# Fitting a minibinder to a DUF86 protein

The binder covers a mostly helical surface on a DUF86 domain-containing protein from a Calditrichota bacterium, where hydrophobic side chains mingle with polar and positively charged ones. The binder has 66 residues and meets this surface with two helices. All structures and outcomes here are computed predictions, with no affinity measurements behind them.

Target sequence: MSQRNEIYVVDILHAARLVQSFLLNVDRGAFDRDIMRQSAVIHQLMVIGEAAKHISQQFKDDHPEVPWKDMAGMRDILIHAYRRINLDEVWSAAKVHVPDLIRQIEPLMPSNQ

Starting binder: MTDRELDAAFLSSLRKLAKTMAEIFAKELEKAKDDPEERAEIIEEAEKAARQLDRFIRILERRLAQ

Modelled complex:
Amino acid sequence: MSQRNEIYVVDILHAARLVQSFLLNVDRGAFDRDIMRQSAVIHQLMVIGEAAKHISQQFKDDHPEVPWKDMAGMRDILIHAYRRINLDEVWSAAKVHVPDLIRQIEPLMPSNQ
Amino acid sequence: MTDRELDAAFLSSLRKLAKTMAEIFAKELEKAKDDPEERAEIIEEAEKAARQLDRFIRILERRLAQ
């Protein structure tokens, strides 16, 4: 089993935690008015999606509880909509999907054994 | 996380986004190399995005320099 999966798991979790930090005490209205915060959140969602695409299929099959498809979709937010950002999609990814993926991926974090 | 640590995380995120967007726009321009109207639209959007990100980056740099 390659340690590359562990690197990407760490990357996903770190980016996901940054999304939560960027949105701490931020409601949807404040988010809609804050283009800087939107941009930072979008970048971290892209990081999650890119890292998830590099994780091996065998690792994904071994951990079906993790929402791998939702993570893969996060990369596409910027690539497909860079002209028109869909804030509903960004907000949903950040507030609905990110907390869920954190809960599912935290047990997979590498540790000193 | 302190306010300074949060500002640094924002700055790092925006700098990396600026690099990623430049790469995306360069690829889009190559795809549109035979379409002058599409190229003009891509360039306009790239310049607008670059100006906006640069403004936010400079604001954060100023805050962190204090």

Each mutant is built on the incumbent, the best design so far, and compared with it. Substitutions always refer to the binder.

## The contacts around target M36 and H43

How should F10T/F56V rank against the incumbent, the starting binder?

Result: Far below it in predicted binding. Originally, F10 in helix 1 lies against target F22, M36, R37 and A40, and F56 in helix 2 against target I35 and M36. The mutant cannot be placed reliably. Two small, branched replacements probably leave too little hydrophobic surface here, though their effects cannot be separated.

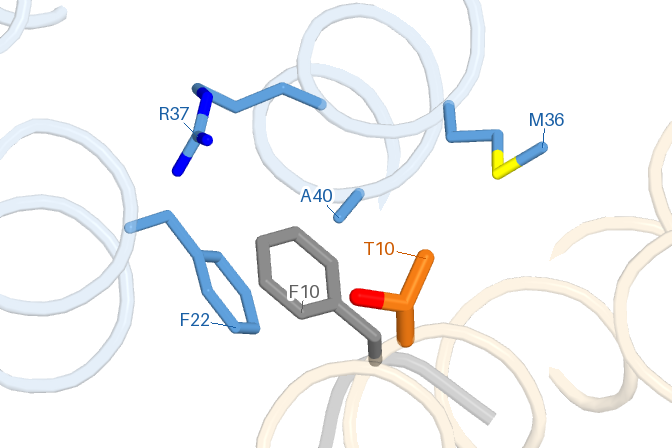
F10T beside target F22, M36, R37 and A40, with the old side chain gray, the new one orange and target residues blue. Dashes in these pictures mark polar contacts in a single prediction; some don't hold up in repeat predictions, and the text doesn't count them.

Does T20F/Q52L bind less or more avidly than the incumbent?

Result: Much less avidly, by prediction. T20 in helix 1 originally touches target M46, and Q52 in helix 2 touches target I35. Both replacements are more hydrophobic, yet no dependable binding mode emerges. The phenylalanine ring may be too bulky, but there are no new contacts to test that idea.

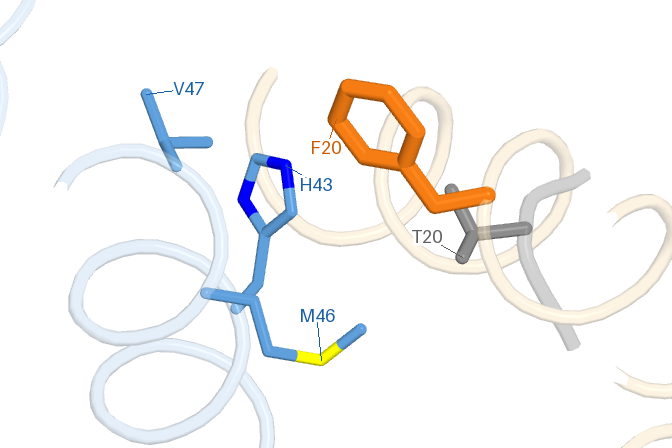
T20F near target H43, M46 and V47.

Is L17M/I42Q a gain, a loss or neutral?

Result: A predicted loss. In helix 1, methionine keeps leucine's contacts with target S39 and H43 and also reaches target I42 and L78. Binder position 42, in helix 2, only grazes target R83 with either side chain. Binder E28 loses target Y82. The longer reach brings no net benefit, and the contacts do not settle why.

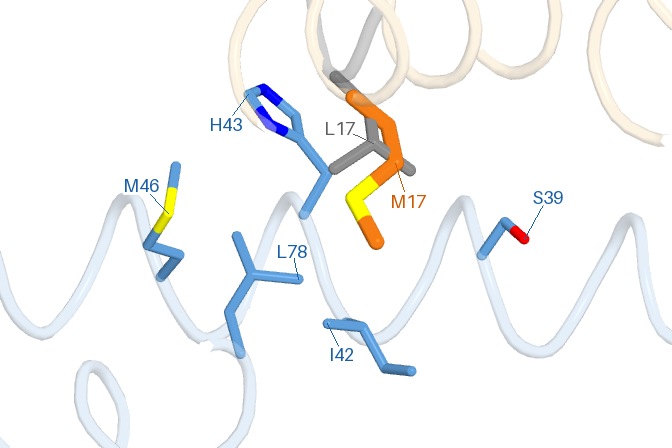
L17M among target S39, I42, H43, M46 and L78.

Were the binder to carry E45D/F56L, how would it fare?

Result: Likely far worse than the incumbent. In helix 2, the shorter D45 keeps the salt bridge to target R83 but stops packing against it, while L56 still meets target I35 and M36. Binder I24 gains target I79, but binder L6, S13 and L14 lose target S21, F22 and M36, respectively. The two smaller side chains may change how helix 1 sits.

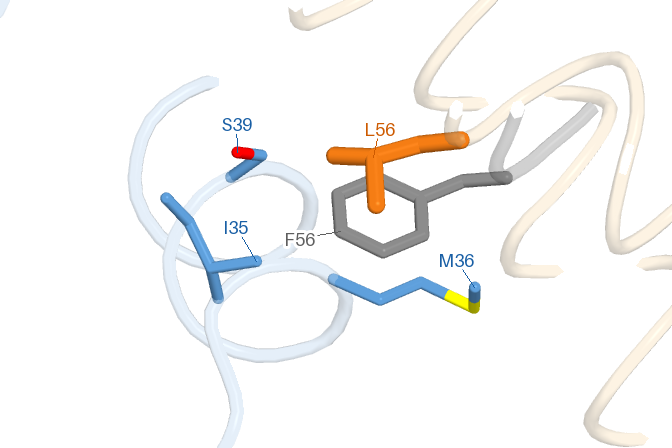
F56L beside target I35, M36 and S39.

## The patches at target F22 and A40

Where should A9N/E45L rank against the incumbent?

Result: Far below it in the predictions. Originally, A9 in helix 1 rests on target F22, and E45 pairs with target R83. The mutant has no trustworthy modelled position. Leucine cannot form a salt bridge, and asparagine puts a polar group beside an aromatic ring; either could contribute.

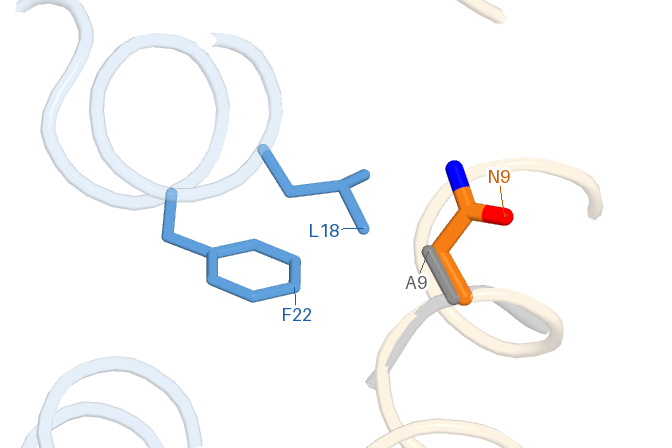
A9N near target L18 and F22.

Is L14I/L53I less or more avid than the incumbent?

Result: Far less avid, as computed. L14 in helix 1 originally covers target M36, S39 and A40, while L53 in helix 2 just brushes target S39. The mutant's placement is uncertain. Isoleucine matches leucine in size but branches nearer the backbone, which could disturb both helix stability and fit.

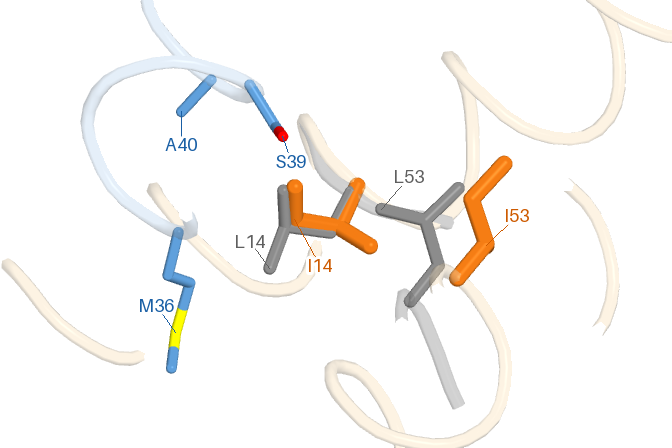
L14I and L53I near target M36, S39 and A40.

Should L6M/I42S be labelled gain, loss or neutral?

Result: A large predicted loss. M6, early in helix 1, touches target S21 and F22 as leucine does, and S42 turns a glancing contact with target R83 into a hydrogen bond. These contacts do not explain the drop. Removing isoleucine might weaken the binder's own packing.

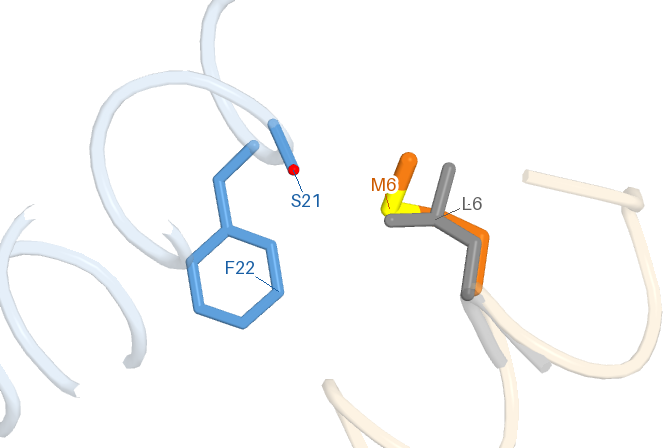
L6M against target S21 and F22.

How would a binder carrying F10M/K16D fare?

Result: Likely better, and it becomes the incumbent. M10 keeps target F22 and A40 but gives up M36 and R37, and binder S13 loses target F22. D16 in helix 1 touches target H43 as lysine does. Flexible methionine may fit more comfortably, or an acid may suit the histidine's surroundings better than a positive charge. Neither substitution can be credited alone.

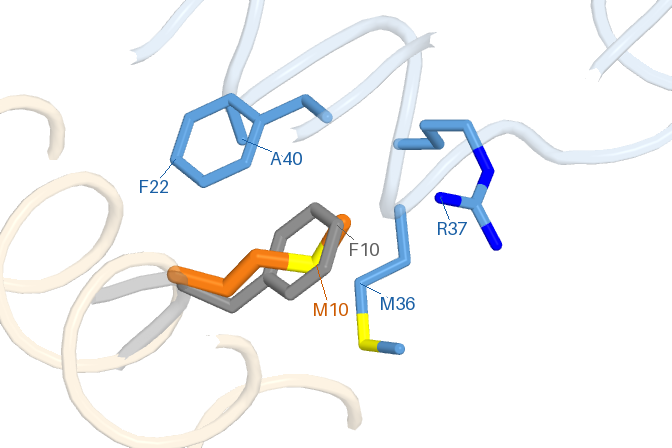
F10M beside target F22, M36, R37 and A40.

How should A9E/L14M rank against this incumbent?

Result: Below it in modelled binding. E9 adds target L18 to alanine's contact with F22, and M14 keeps target M36, S39 and A40. Binder S13 shifts from target A40 to H43, and binder M21 reaches target L78. A charge beside two hydrophobic residues may cost more than the added contacts repay.

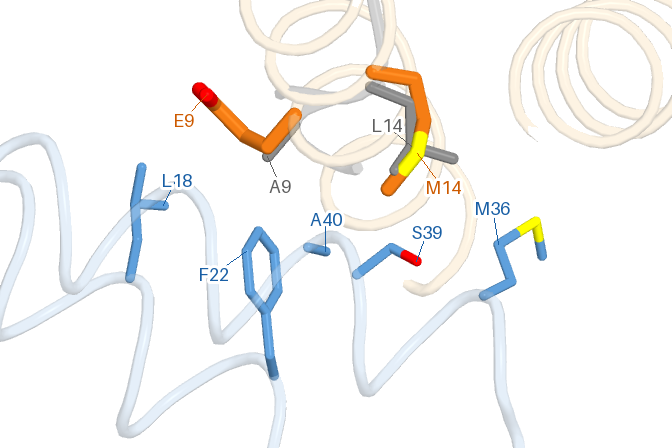
A9E and L14M with target L18, F22, M36, S39 and A40.

Does L6N/A9P bind less or more avidly?

Result: Less avidly, according to the prediction. N6 still touches target F22 and replaces leucine's packing on target S21 with hydrogen bonds to that residue's side chain and backbone. P9 adds target L18 to F22, and binder D3 forms a salt bridge with target R37. Exposed polar bonds compete with water, so they may not offset a lost leucine and a proline inside the helix.

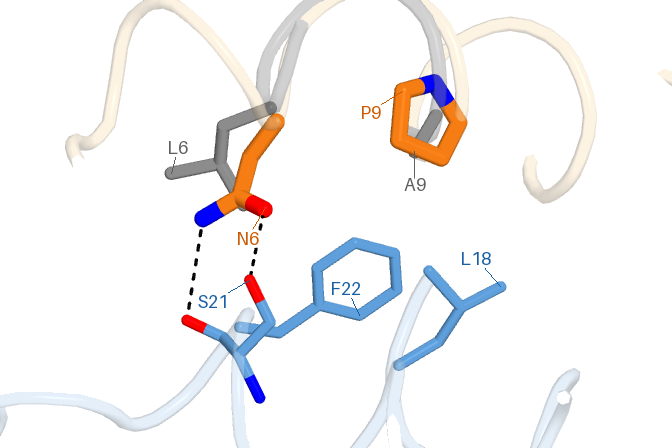
L6N and A9P beside target L18, S21 and F22.

## Helix 1 and the region around target Y82 and R83

Is D16G/E28P a gain, a loss or neutral?

Result: A predicted gain, making this the incumbent, with M10 retained. G16 scarcely reaches target H43, which aspartate packs against. Late in helix 1, P28 lies against target R83, whereas glutamate meets Y82. Binder S13 gains packing on target F22 and Q44 and a hydrogen bond to the backbone of target A40. Binder T20 loses target M46, and binder F25 loses target Y82.

Glycine and proline usually destabilize helices, but here they may let helix 1 settle differently. Their separate contributions are unknown.

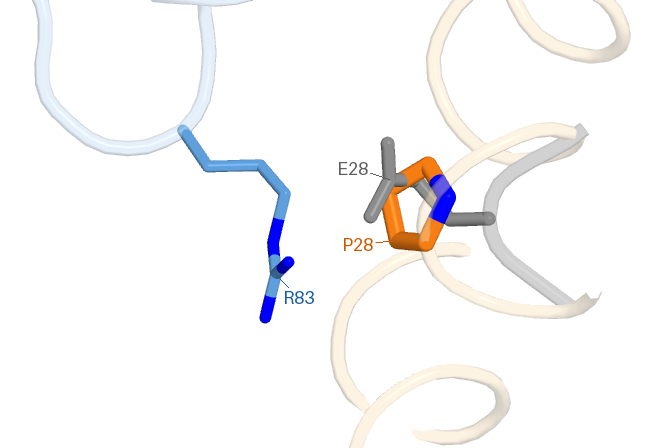
E28P beside target R83, with the old binder laid onto the new pose.

What would happen if the binder carried E45D/A49L?

Result: It would likely fare worse. D45 still touches target R83 but loses the salt bridge, while binder E38 gains one to that arginine. Position 49 in helix 2 has no consistent target contact as alanine or leucine. Binder S13 stops packing on target Q44, and binder L17 loses target M46 and Y82, suggesting that changes in helix 2 can unsettle helix 1.

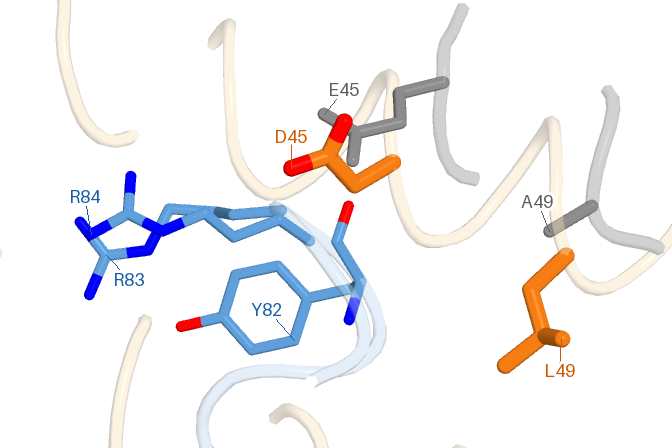
E45D and A49L near target Y82, R83 and R84.

Where should L6V/M21R rank?

Result: Far below the incumbent in predicted binding. The shorter V6 loses target S21 and only skims F22. In helix 1, M21 rests on target Y82, but R21 finds no lasting partner. Binder F25 picks up target Y82, while binder L17 loses it and binder E23 and I24 lose target I79. Hydrophobic packing appears to weaken at both ends of the interface.

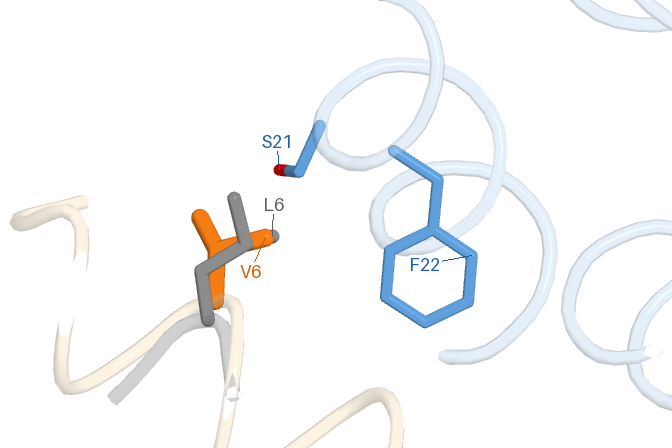
L6V beside target S21 and F22.

Is L14I/I24F less or more avid than the incumbent?

Result: Less avid, as modelled. I14 keeps target M36 and A40 but loses S39. F24 in helix 1 adds target M46 to isoleucine's contacts with I79 and Y82. Binder F25 and A49 gain target Y82, while binder E23 loses target I79. Altered branching or the larger ring may spoil the fit despite the added contacts.

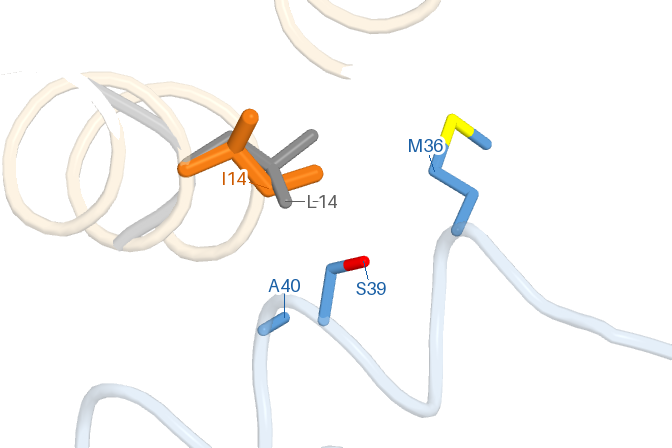
L14I against target M36, S39 and A40.

Does I24F/E45D count as gain, loss or neutral?

Result: A computed loss. F24 trades target I79 and Y82 for L78, and D45 keeps the salt bridge to target R83 without the packing. Binder F25 gains target Y82, but binder E23 loses both target I79 and its salt bridge to target R75. Binder S13 stops packing on target Q44. The ring may be displacing its neighbours.

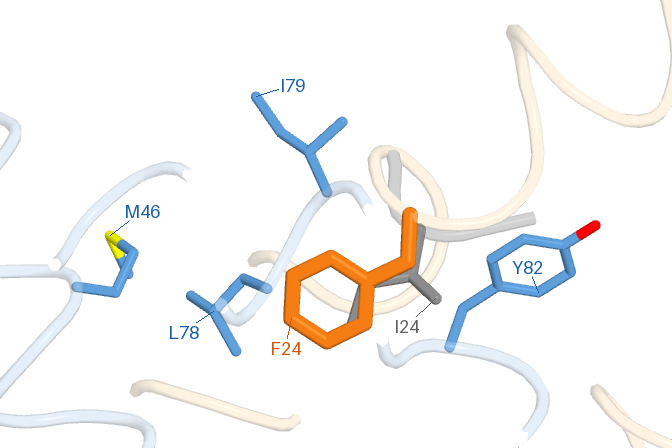
I24F among target M46, L78, I79 and Y82.

Were the binder to carry M21R/E45D, how would it compare?

Result: Likely worse than the incumbent. R21 gives up target Y82, and D45 retains only the salt bridge to target R83. Binder F25 gains target Y82, but binder L17, E23 and P28 lose target M46, I79 and R83, respectively. Arginine may be a poor replacement for a hydrophobic side chain so near the target's own arginines.

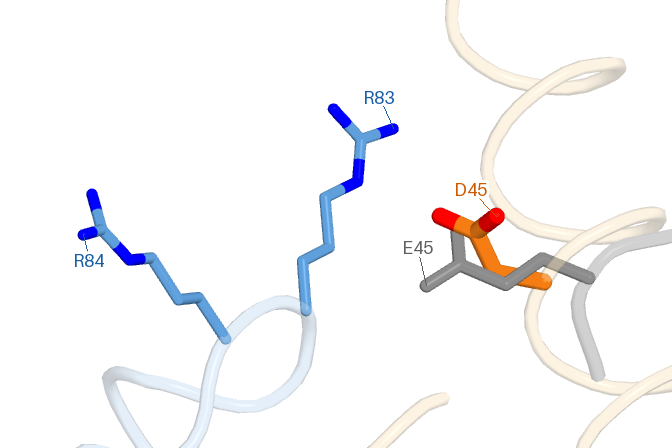
E45D near target R83 and R84.

How should M21R/I24F rank against the incumbent?

Result: Below it in the predictions. R21 leaves target Y82 and just brushes I85, while F24 swaps target I79 and Y82 for M46. Binder F25 and P28 gain target Y82, and binder E38 pairs with target R83. Binder S13, L17 and E23 lose packing on target Q44, Y82 and I79, respectively. The new contacts apparently cannot replace the original packing around the tyrosine.

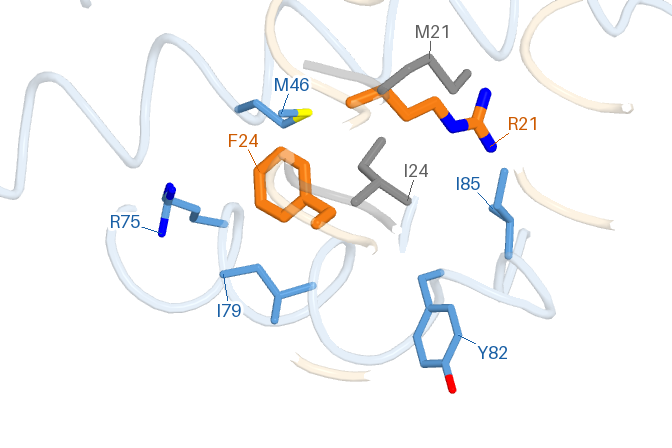
M21R and I24F among target M46, R75, I79, Y82 and I85.

## The whole interface

The best design comes from the D16G/E28P mutant and differs from the start by F10M/K16G/E28P. It is predicted to bind far better than the starting binder, and its interface is modelled with confidence.

Final binder: MTDRELDAAMLSSLRGLAKTMAEIFAKPLEKAKDDPEERAEIIEEAEKAARQLDRFIRILERRLAQ

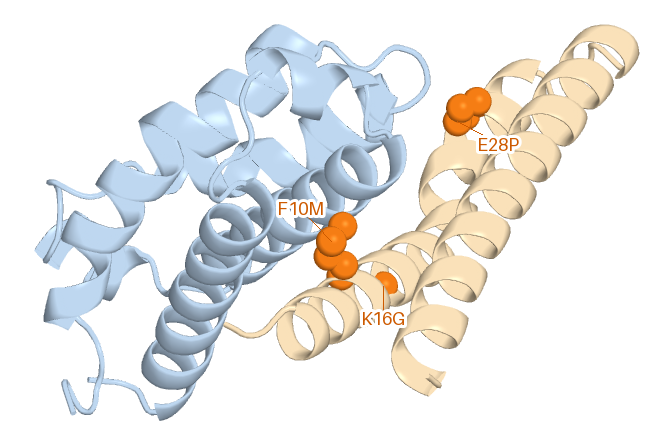
The whole final complex, with the target pale blue, the binder pale orange and side chains that differ from the start as orange spheres.

The predictions favor a long hydrophobic face on helix 1. Binder L6 and A9 cover target F22, while M10 and L14 cover target M36 and A40; in the final model, M10 also touches target F22 and R37. Small, polar S13 hydrogen-bonds to target Q44 and the A40 backbone. Binder L17 spans target S39, H43, M46 and Y82, with a backbone hydrogen bond to H43. Further along, binder T20 and I24 meet target I79, and binder M21 and I24 meet target Y82. Glycine at binder position 16 and proline at 28 are favored as a pair.

The target's arginines are matched by glutamates, with binder E23 at R75 and E45 at R83, where binder F25 and P28 also pack. From helix 2, the large hydrophobic F56 and L60 complete the cover over target M36.

Because substitutions come in pairs, the cautions are provisional. The predictions disfavor mutants that shrink binder L6, F56 or E45, replace L14, put a polar residue or proline at 9, introduce arginine at 21, or place phenylalanine at 20 or 24. They favor mostly aliphatic side chains that fit closely along helix 1, and an extra contact or hydrogen bond is no guarantee of better predicted binding.